An isoleucine sits between two glutamates on a helix near the target's C-terminus, a greasy side chain in charged company. The target is an AefR-like transcriptional repressor from Chelatococcus asaccharovorans, possibly just one domain of it, and the binder is a nanobody.

Target sequence: MFLQRAVIGVVPRFPAIGAAIFESGPRALTERLAKLLAEAHEAGRLRVANPALAAVQFLSIVRGDLDIRGLLLPATPPRRAEIDAQIEAAIELFLHFYGPSEP

Starting nanobody: QVQLVESGGGSVQAGGSLRLSCAASGTTASLFAMGWFRQAPGKEREGVAALILVFEYPYYADSVKGRFTVSLDNAKNTVYLQMNSLKPEDTALYYCAAVRGYIRGPLDPSKYRYWGQGTQVTVSA

Predicted structure:
Amino acid sequence: MFLQRAVIGVVPRFPAIGAAIFESGPRALTERLAKLLAEAHEAGRLRVANPALAAVQFLSIVRGDLDIRGLLLPATPPRRAEIDAQIEAAIELFLHFYGPSEP
Amino acid sequence: QVQLVESGGGSVQAGGSLRLSCAASGTTASLFAMGWFRQAPGKEREGVAALILVFEYPYYADSVKGRFTVSLDNAKNTVYLQMNSLKPEDTALYYCAAVRGYIRGPLDPSKYRYWGQGTQVTVSA
Repeated sequence: MFLQRAVIGVVPRFPAIGAAIFESGPRALTERLAKLLAEAHEAGRLRVANPALAAVQFLSIVRGDLDIRGLLLPATPPRRAEIDAQIEAAIELFLHFYGPSEP
Repeated sequence: QVQLVESGGGSVQAGGSLRLSCAASGTTASLFAMGWFRQAPGKEREGVAALILVFEYPYYADSVKGRFTVSLDNAKNTVYLQMNSLKPEDTALYYCAAVRGYIRGPLDPSKYRYWGQGTQVTVSA
């Protein structure tokens, strides 16, 4: 659920990708993201030597501890603003390392 | 070389809608971000909305959140700005801009290298 916005932003304009997270599980999502990152690398939009590893890293920083909080603290769900801030921070962290270096 | 051509500006009454388009041409494959900026008379150019292209991840100025939507059509190399619930304060010359390298602060106009000529948006009370 909390990954849907980041995934929609990474995978161009397919709301069905959000549904695929729900139905296909994390391995299918990771593989699709790795493919997108590899394509972005070839296009020069990113510098990604290992797309499979980068996909795992991206999903890990986007998720943070939200899965475990949902399990352990079900009465205190994260607020929308907190989820948004976490996604933005994850994107910034990821792009700082994997973003293009040329001006 | 990247060329940016804006279109879709015009005059509308308060509460109305407009959709701006920015067609990018040239060596666009390595663009990192594209954004919309505006400048009203007597004011500094300010960021309105921007898109990190690889993620299609949007950023919005607080003054336009919930009213404006930025989007990308990859097939046409075109970024759109859908402007709803327009207010007279939105009156400005709107520019499209783009940049190749990673930037922090995608709404900061000083970070962008390529600029369009601008399209006028006028919102009357």

That isoleucine is the target's I91. Numbering runs sequentially along each chain, not by an antibody scheme, and mutated positions always belong to the binder. Nothing here is measured: all structures and effects are computed predictions. Each variant is compared with the parent sequence, the best design so far. Initially this is the starting nanobody, which has no reliable bound pose.

## Variant 1: positions 55 and 56

The predicted outcome of F to I at position 55 and E to G at position 56, both in CDR2, is a loss. The binder gives up a ring and a charge, but neither design docks convincingly, so contacts cannot explain the result.

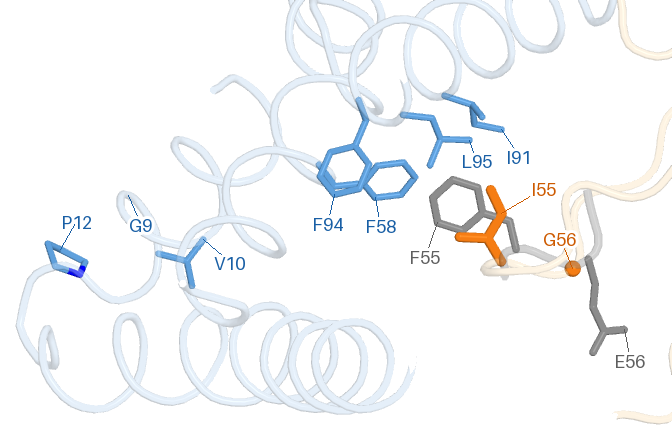
F to I at 55 and E to G at 56 near target F58, I91 and F94, with old side chains gray, new ones orange and target residues blue. Each close-up shows one of several predicted models, with close polar atoms joined by dashes; a bond that most other predictions lack is treated as absent in the text.

## Variant 2: positions 55 and 100

If the binder takes on F to I at position 55 and R to T at position 100, in CDR3, its engagement will likely be impaired. Again there is no trustworthy pose to interpret.

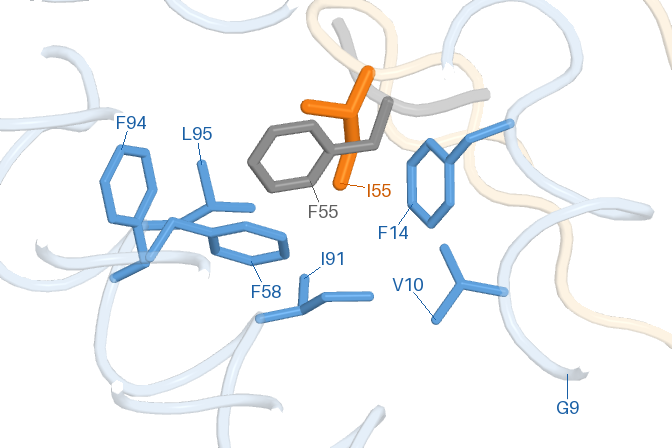
F to I at 55 near target F58, I91 and L95.

## Variant 3: positions 55 and 113

The computed effect of F to W at position 55 and R to H at position 113, in CDR3, is detrimental. The pose stays uncertain, so neither the larger ring nor the lost charge can be blamed.

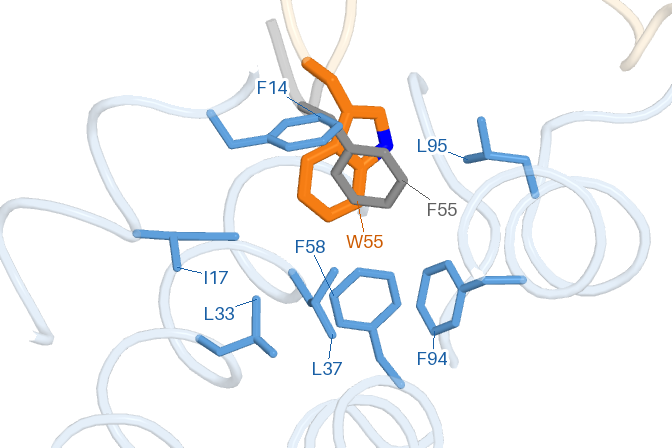
F to W at 55 near target L33, F58 and F94.

## Variant 4: position 101

Modeling suggests that, upon G to I at position 101, the binder gains affinity. A credible pose appears, with this CDR3 isoleucine against the target's tail at S101 and E102. Replacing glycine adds packing surface and may also steady the loop. This becomes the parent sequence.

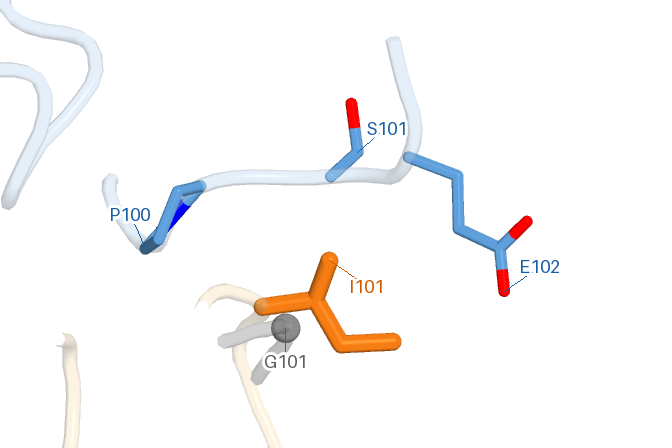
G to I at 101 beside target P100, S101 and E102.

## Variant 5: positions 29 and 54

Next come A to S at position 29, in CDR1, and V to I at position 54, in CDR2. Predicted verdict: a large loss. Previously, the backbone of binder A29 hydrogen-bonds to target R45, and binder V54 rests against target A40, R45 and L46. Afterward no dependable pose remains, leaving the cause unclear.

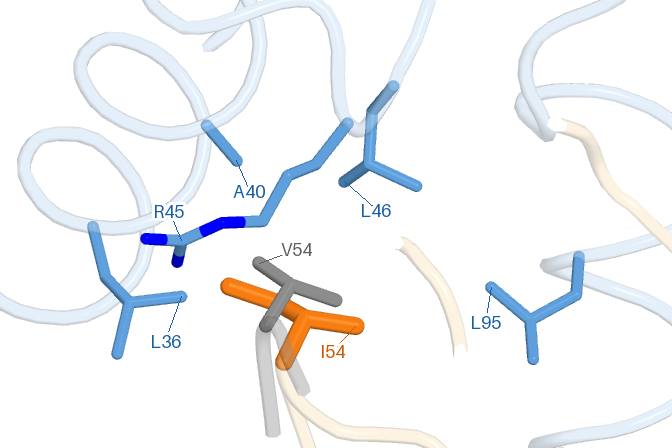
V to I at 54 near target A40, R45 and L46.

## Variant 6: positions 32 and 101

For F to I at position 32, in CDR1, and I to Y at position 101, the predicted outcome is a gain. Residue 32 keeps target P100 but releases L95. Residue 101 moves from target S101 and E102 to E102 and P103, and aromatic rings often pack well against proline. CDR2 also picks up target I87 and I91. Neither mutation can take sole credit, and both carry forward.

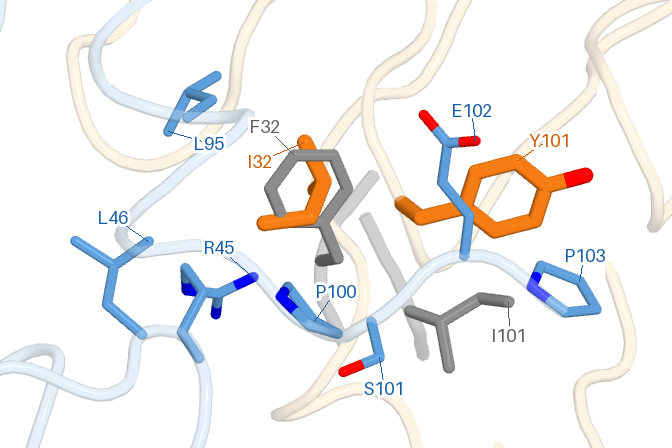
I to Y at 101 and F to I at 32 near target L95, P100, E102 and P103.

## Variant 7: position 57

With Y to S at position 57, in CDR2, engagement will likely be severely impaired. The tyrosine lies across target I87, E88 and I91 and hydrogen-bonds to E88. Serine bonds to target R13 instead, while binder I52 and F55 lose I91. New hydrogen bonds apparently cannot replace that hydrophobic packing.

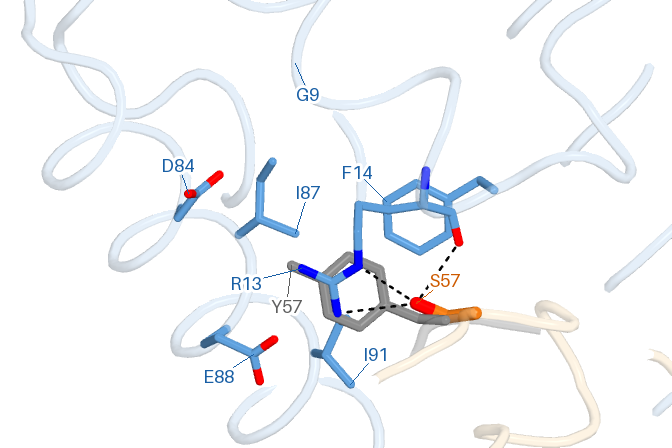
Y to S at 57 near target R13, I87, E88 and I91.

## Variant 8: positions 29 and 55

The computed effect of A to S at position 29 and F to I at position 55 is strongly detrimental. Residue 29 trades its hydrogen bond to target R45 for one to the backbone of A43. The phenylalanine nestles among target F58, I91, F94 and L95, whereas isoleucine reaches only F14 and I91. A poorly filled pocket is a plausible cause, though the pairing prevents certainty.

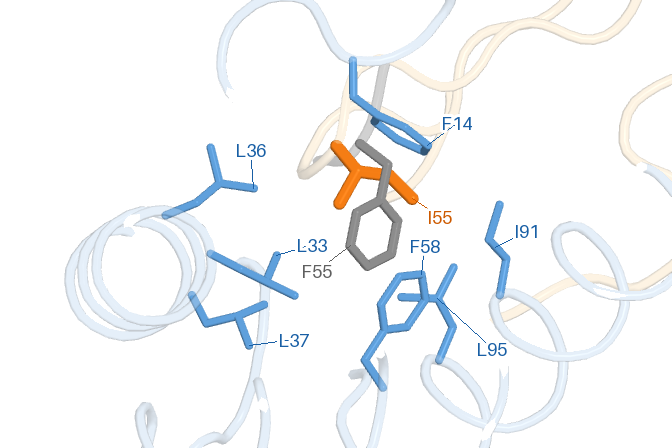
F to I at 55 near target F14, F58, I91 and L95.

## Variant 9: positions 57 and 103

Modeling suggests that Y to L at position 57, with I to V at position 103 in CDR3, lowers affinity. Leucine keeps target I91 but exchanges I87 and E88 for R13 and F14, so hydrophobicity alone seems insufficient here. Residue 103 goes from no stable contact to grazing target E92.

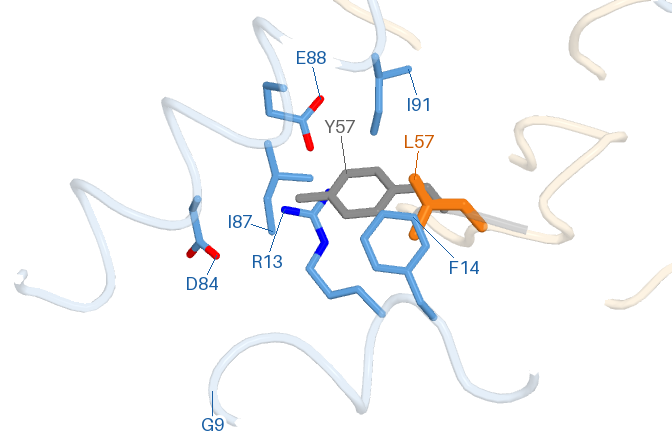
Y to L at 57 near target R13, F14, E88 and I91.

## Variant 10: positions 59 and 102

Consider Y to F at position 59, in CDR2, and Y to K at position 102, in CDR3. Predicted verdict: neutral. Either ring at 59 leans on target E88, suggesting the hydroxyl is dispensable. Residue 102 leaves target E92 and L95 and only brushes H96 and E102. Binder Y57 also loses its hydrogen bond to E88, so that bond may not be essential. The parent sequence stays.

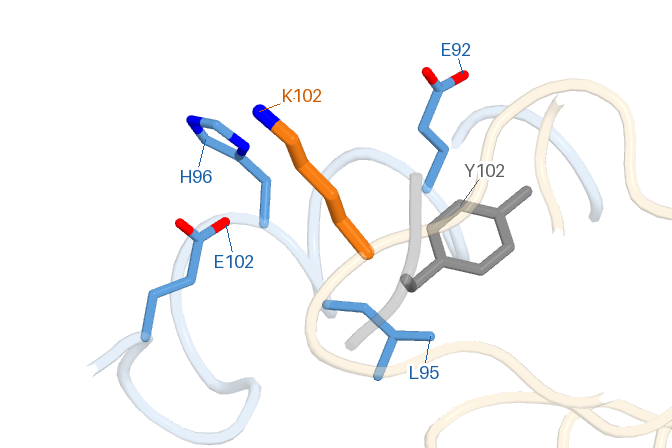
Y to K at 102 near target E92, L95, H96 and E102.

## Variant 11: positions 55 and 101

The predicted outcome of F to Y at position 55 and Y to E at position 101 is a large loss. The model can no longer place the binder reliably. A hydroxyl may be unwelcome in the greasy pocket around residue 55, or the new glutamate may repel target E102, which the tyrosine touches in the parent sequence.

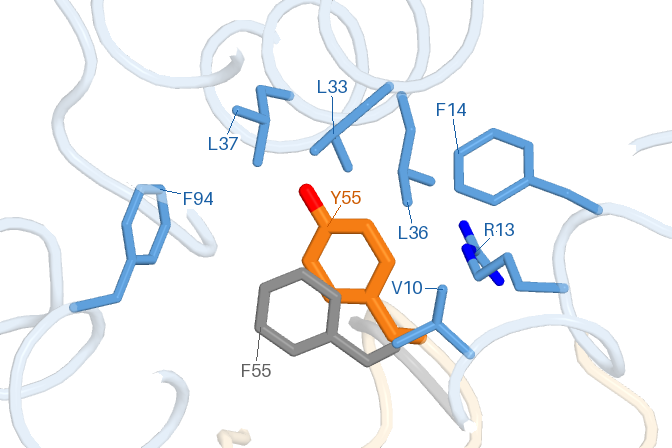
F to Y at 55, laid onto the parent sequence's pose, near target L33, L37 and F94.

## Variant 12: positions 30 and 102

If the binder takes on S to T at position 30, in CDR1, and Y to R at position 102, engagement will likely be enhanced. Residue 30 goes from glancing contacts to resting on target G44. Arginine gives up target E92 but stretches along L95, H96, G99, P100 and S101. It hydrogen-bonds to S101 and to the backbones of H96 and P100, the last through its own backbone. This network probably helps, although the threonine may contribute. Both mutations join the parent sequence.

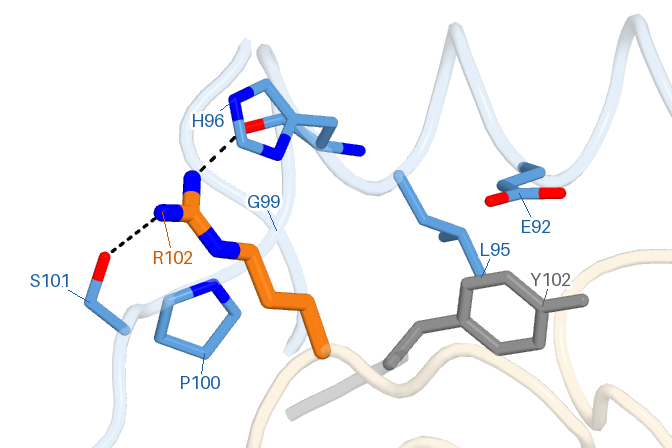
Y to R at 102 beside target L95, H96, P100 and S101.

## Variant 13: positions 30 and 104

The computed effect of T to L at position 30 and R to N at position 104, in CDR3, is neutral. Leucine still meets target G44. Asparagine still touches target E92 but forfeits the arginine's salt bridge, which therefore seems expendable in this pairing. Neither mutation is kept.

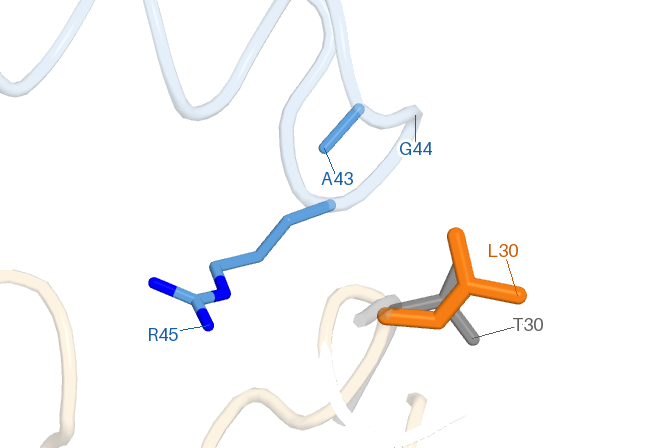
T to L at 30 beside target A43, G44 and R45.

## Variant 14: position 59

Modeling suggests that, upon Y to R at position 59, the binder loses much affinity. Packing against target E88 becomes a salt bridge, yet CDR1 loses contacts with target G44 and R45. An attractive charge pair may cost more than it earns if the binder must settle differently.

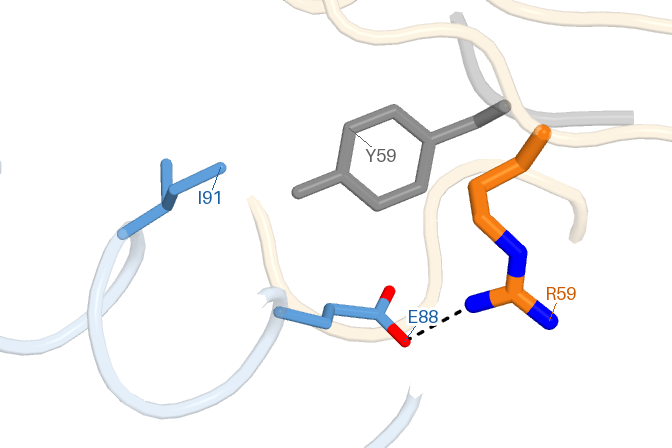
Y to R at 59 near target E88 and I91.

## Variant 15: position 57

This variant makes Y to N at position 57. Predicted verdict: a large loss. Asparagine abandons target I87, E88 and I91 for F14, the pose shifts, and CDR1 slips from target G44 and R45. Like serine, it seems too small and polar to cover the helix.

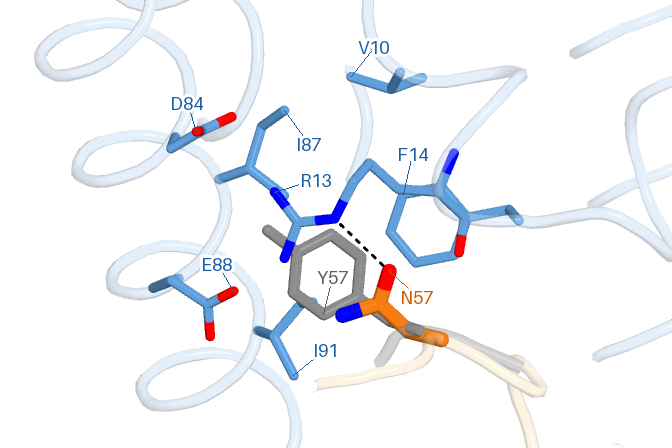
Y to N at 57 near target F14, I87, E88 and I91.

## Variant 16: positions 104 and 113

For R to L at position 104 and R to S at position 113, the predicted outcome is a large loss. Salt bridges to target E92 and E102, respectively, disappear, although leucine still touches E92. CDR1 again loses contacts with target G44 and R45. Since asparagine is tolerated at 104, suspicion falls on position 113, or on removing both charges together.

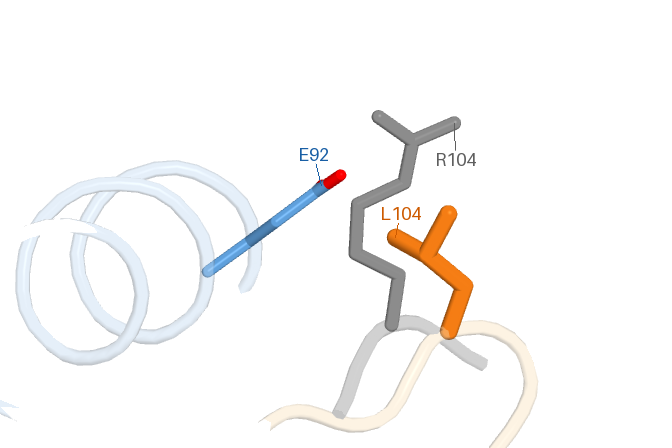
R to L at 104 beside target E92.

## Variant 17: positions 29 and 54

With A to S at position 29 and V to I at position 54 on the current parent sequence, engagement will likely be preserved. Residue 29 keeps its backbone hydrogen bond to target R45, while residue 54 goes from packing against target L46 to skimming it and its neighbors. The same pair is very costly in variant 5, so tolerance appears to depend on the surrounding interface. The parent sequence is unchanged.

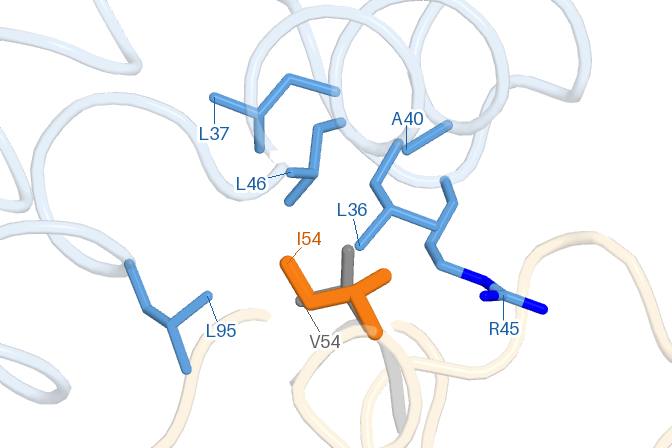
V to I at 54 near target L36, A40 and L46.

## What the predictions favor

The best design is variant 12: QVQLVESGGGSVQAGGSLRLSCAASGTTATLIAMGWFRQAPGKEREGVAALILVFEYPYYADSVKGRFTVSLDNAKNTVYLQMNSLKPEDTALYYCAAVRYRIRGPLDPSKYRYWGQGTQVTVSA

It differs from the start by T30, I32, Y101 and R102. It is predicted to bind far better, though its modeled interface is only moderately confident.

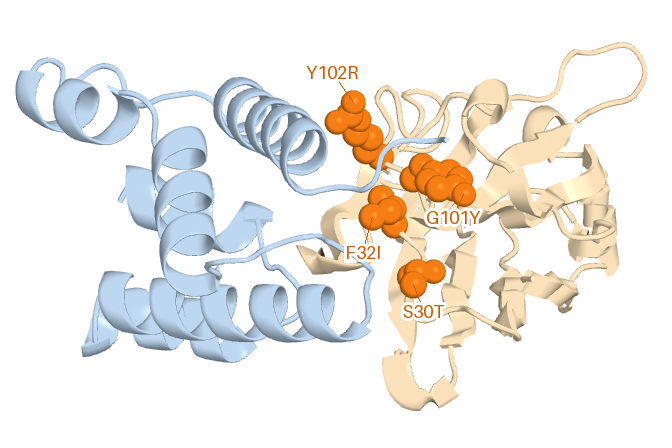
The final complex, target pale blue and binder pale orange, with side chains that differ from the start as orange spheres.

The predictions favor aromatic CDR2 side chains around target I91: phenylalanine at binder position 55 for the pocket lined by target L33, F58 and F94, tyrosine at 57 across target I87 and E88, and a ring at 59. Along the target's tail, they favor a bulky uncharged residue at binder position 101 and arginine at 102. Binder R104 and R113 complement target E92 and E102, while the CDR1 backbone holds target R45.

They argue against small polar residues at binder position 57 and arginine at 59. Less certainly, because these mutations come in pairs, they discourage replacing binder F55, placing an acid at 101, or removing the charges at both 104 and 113.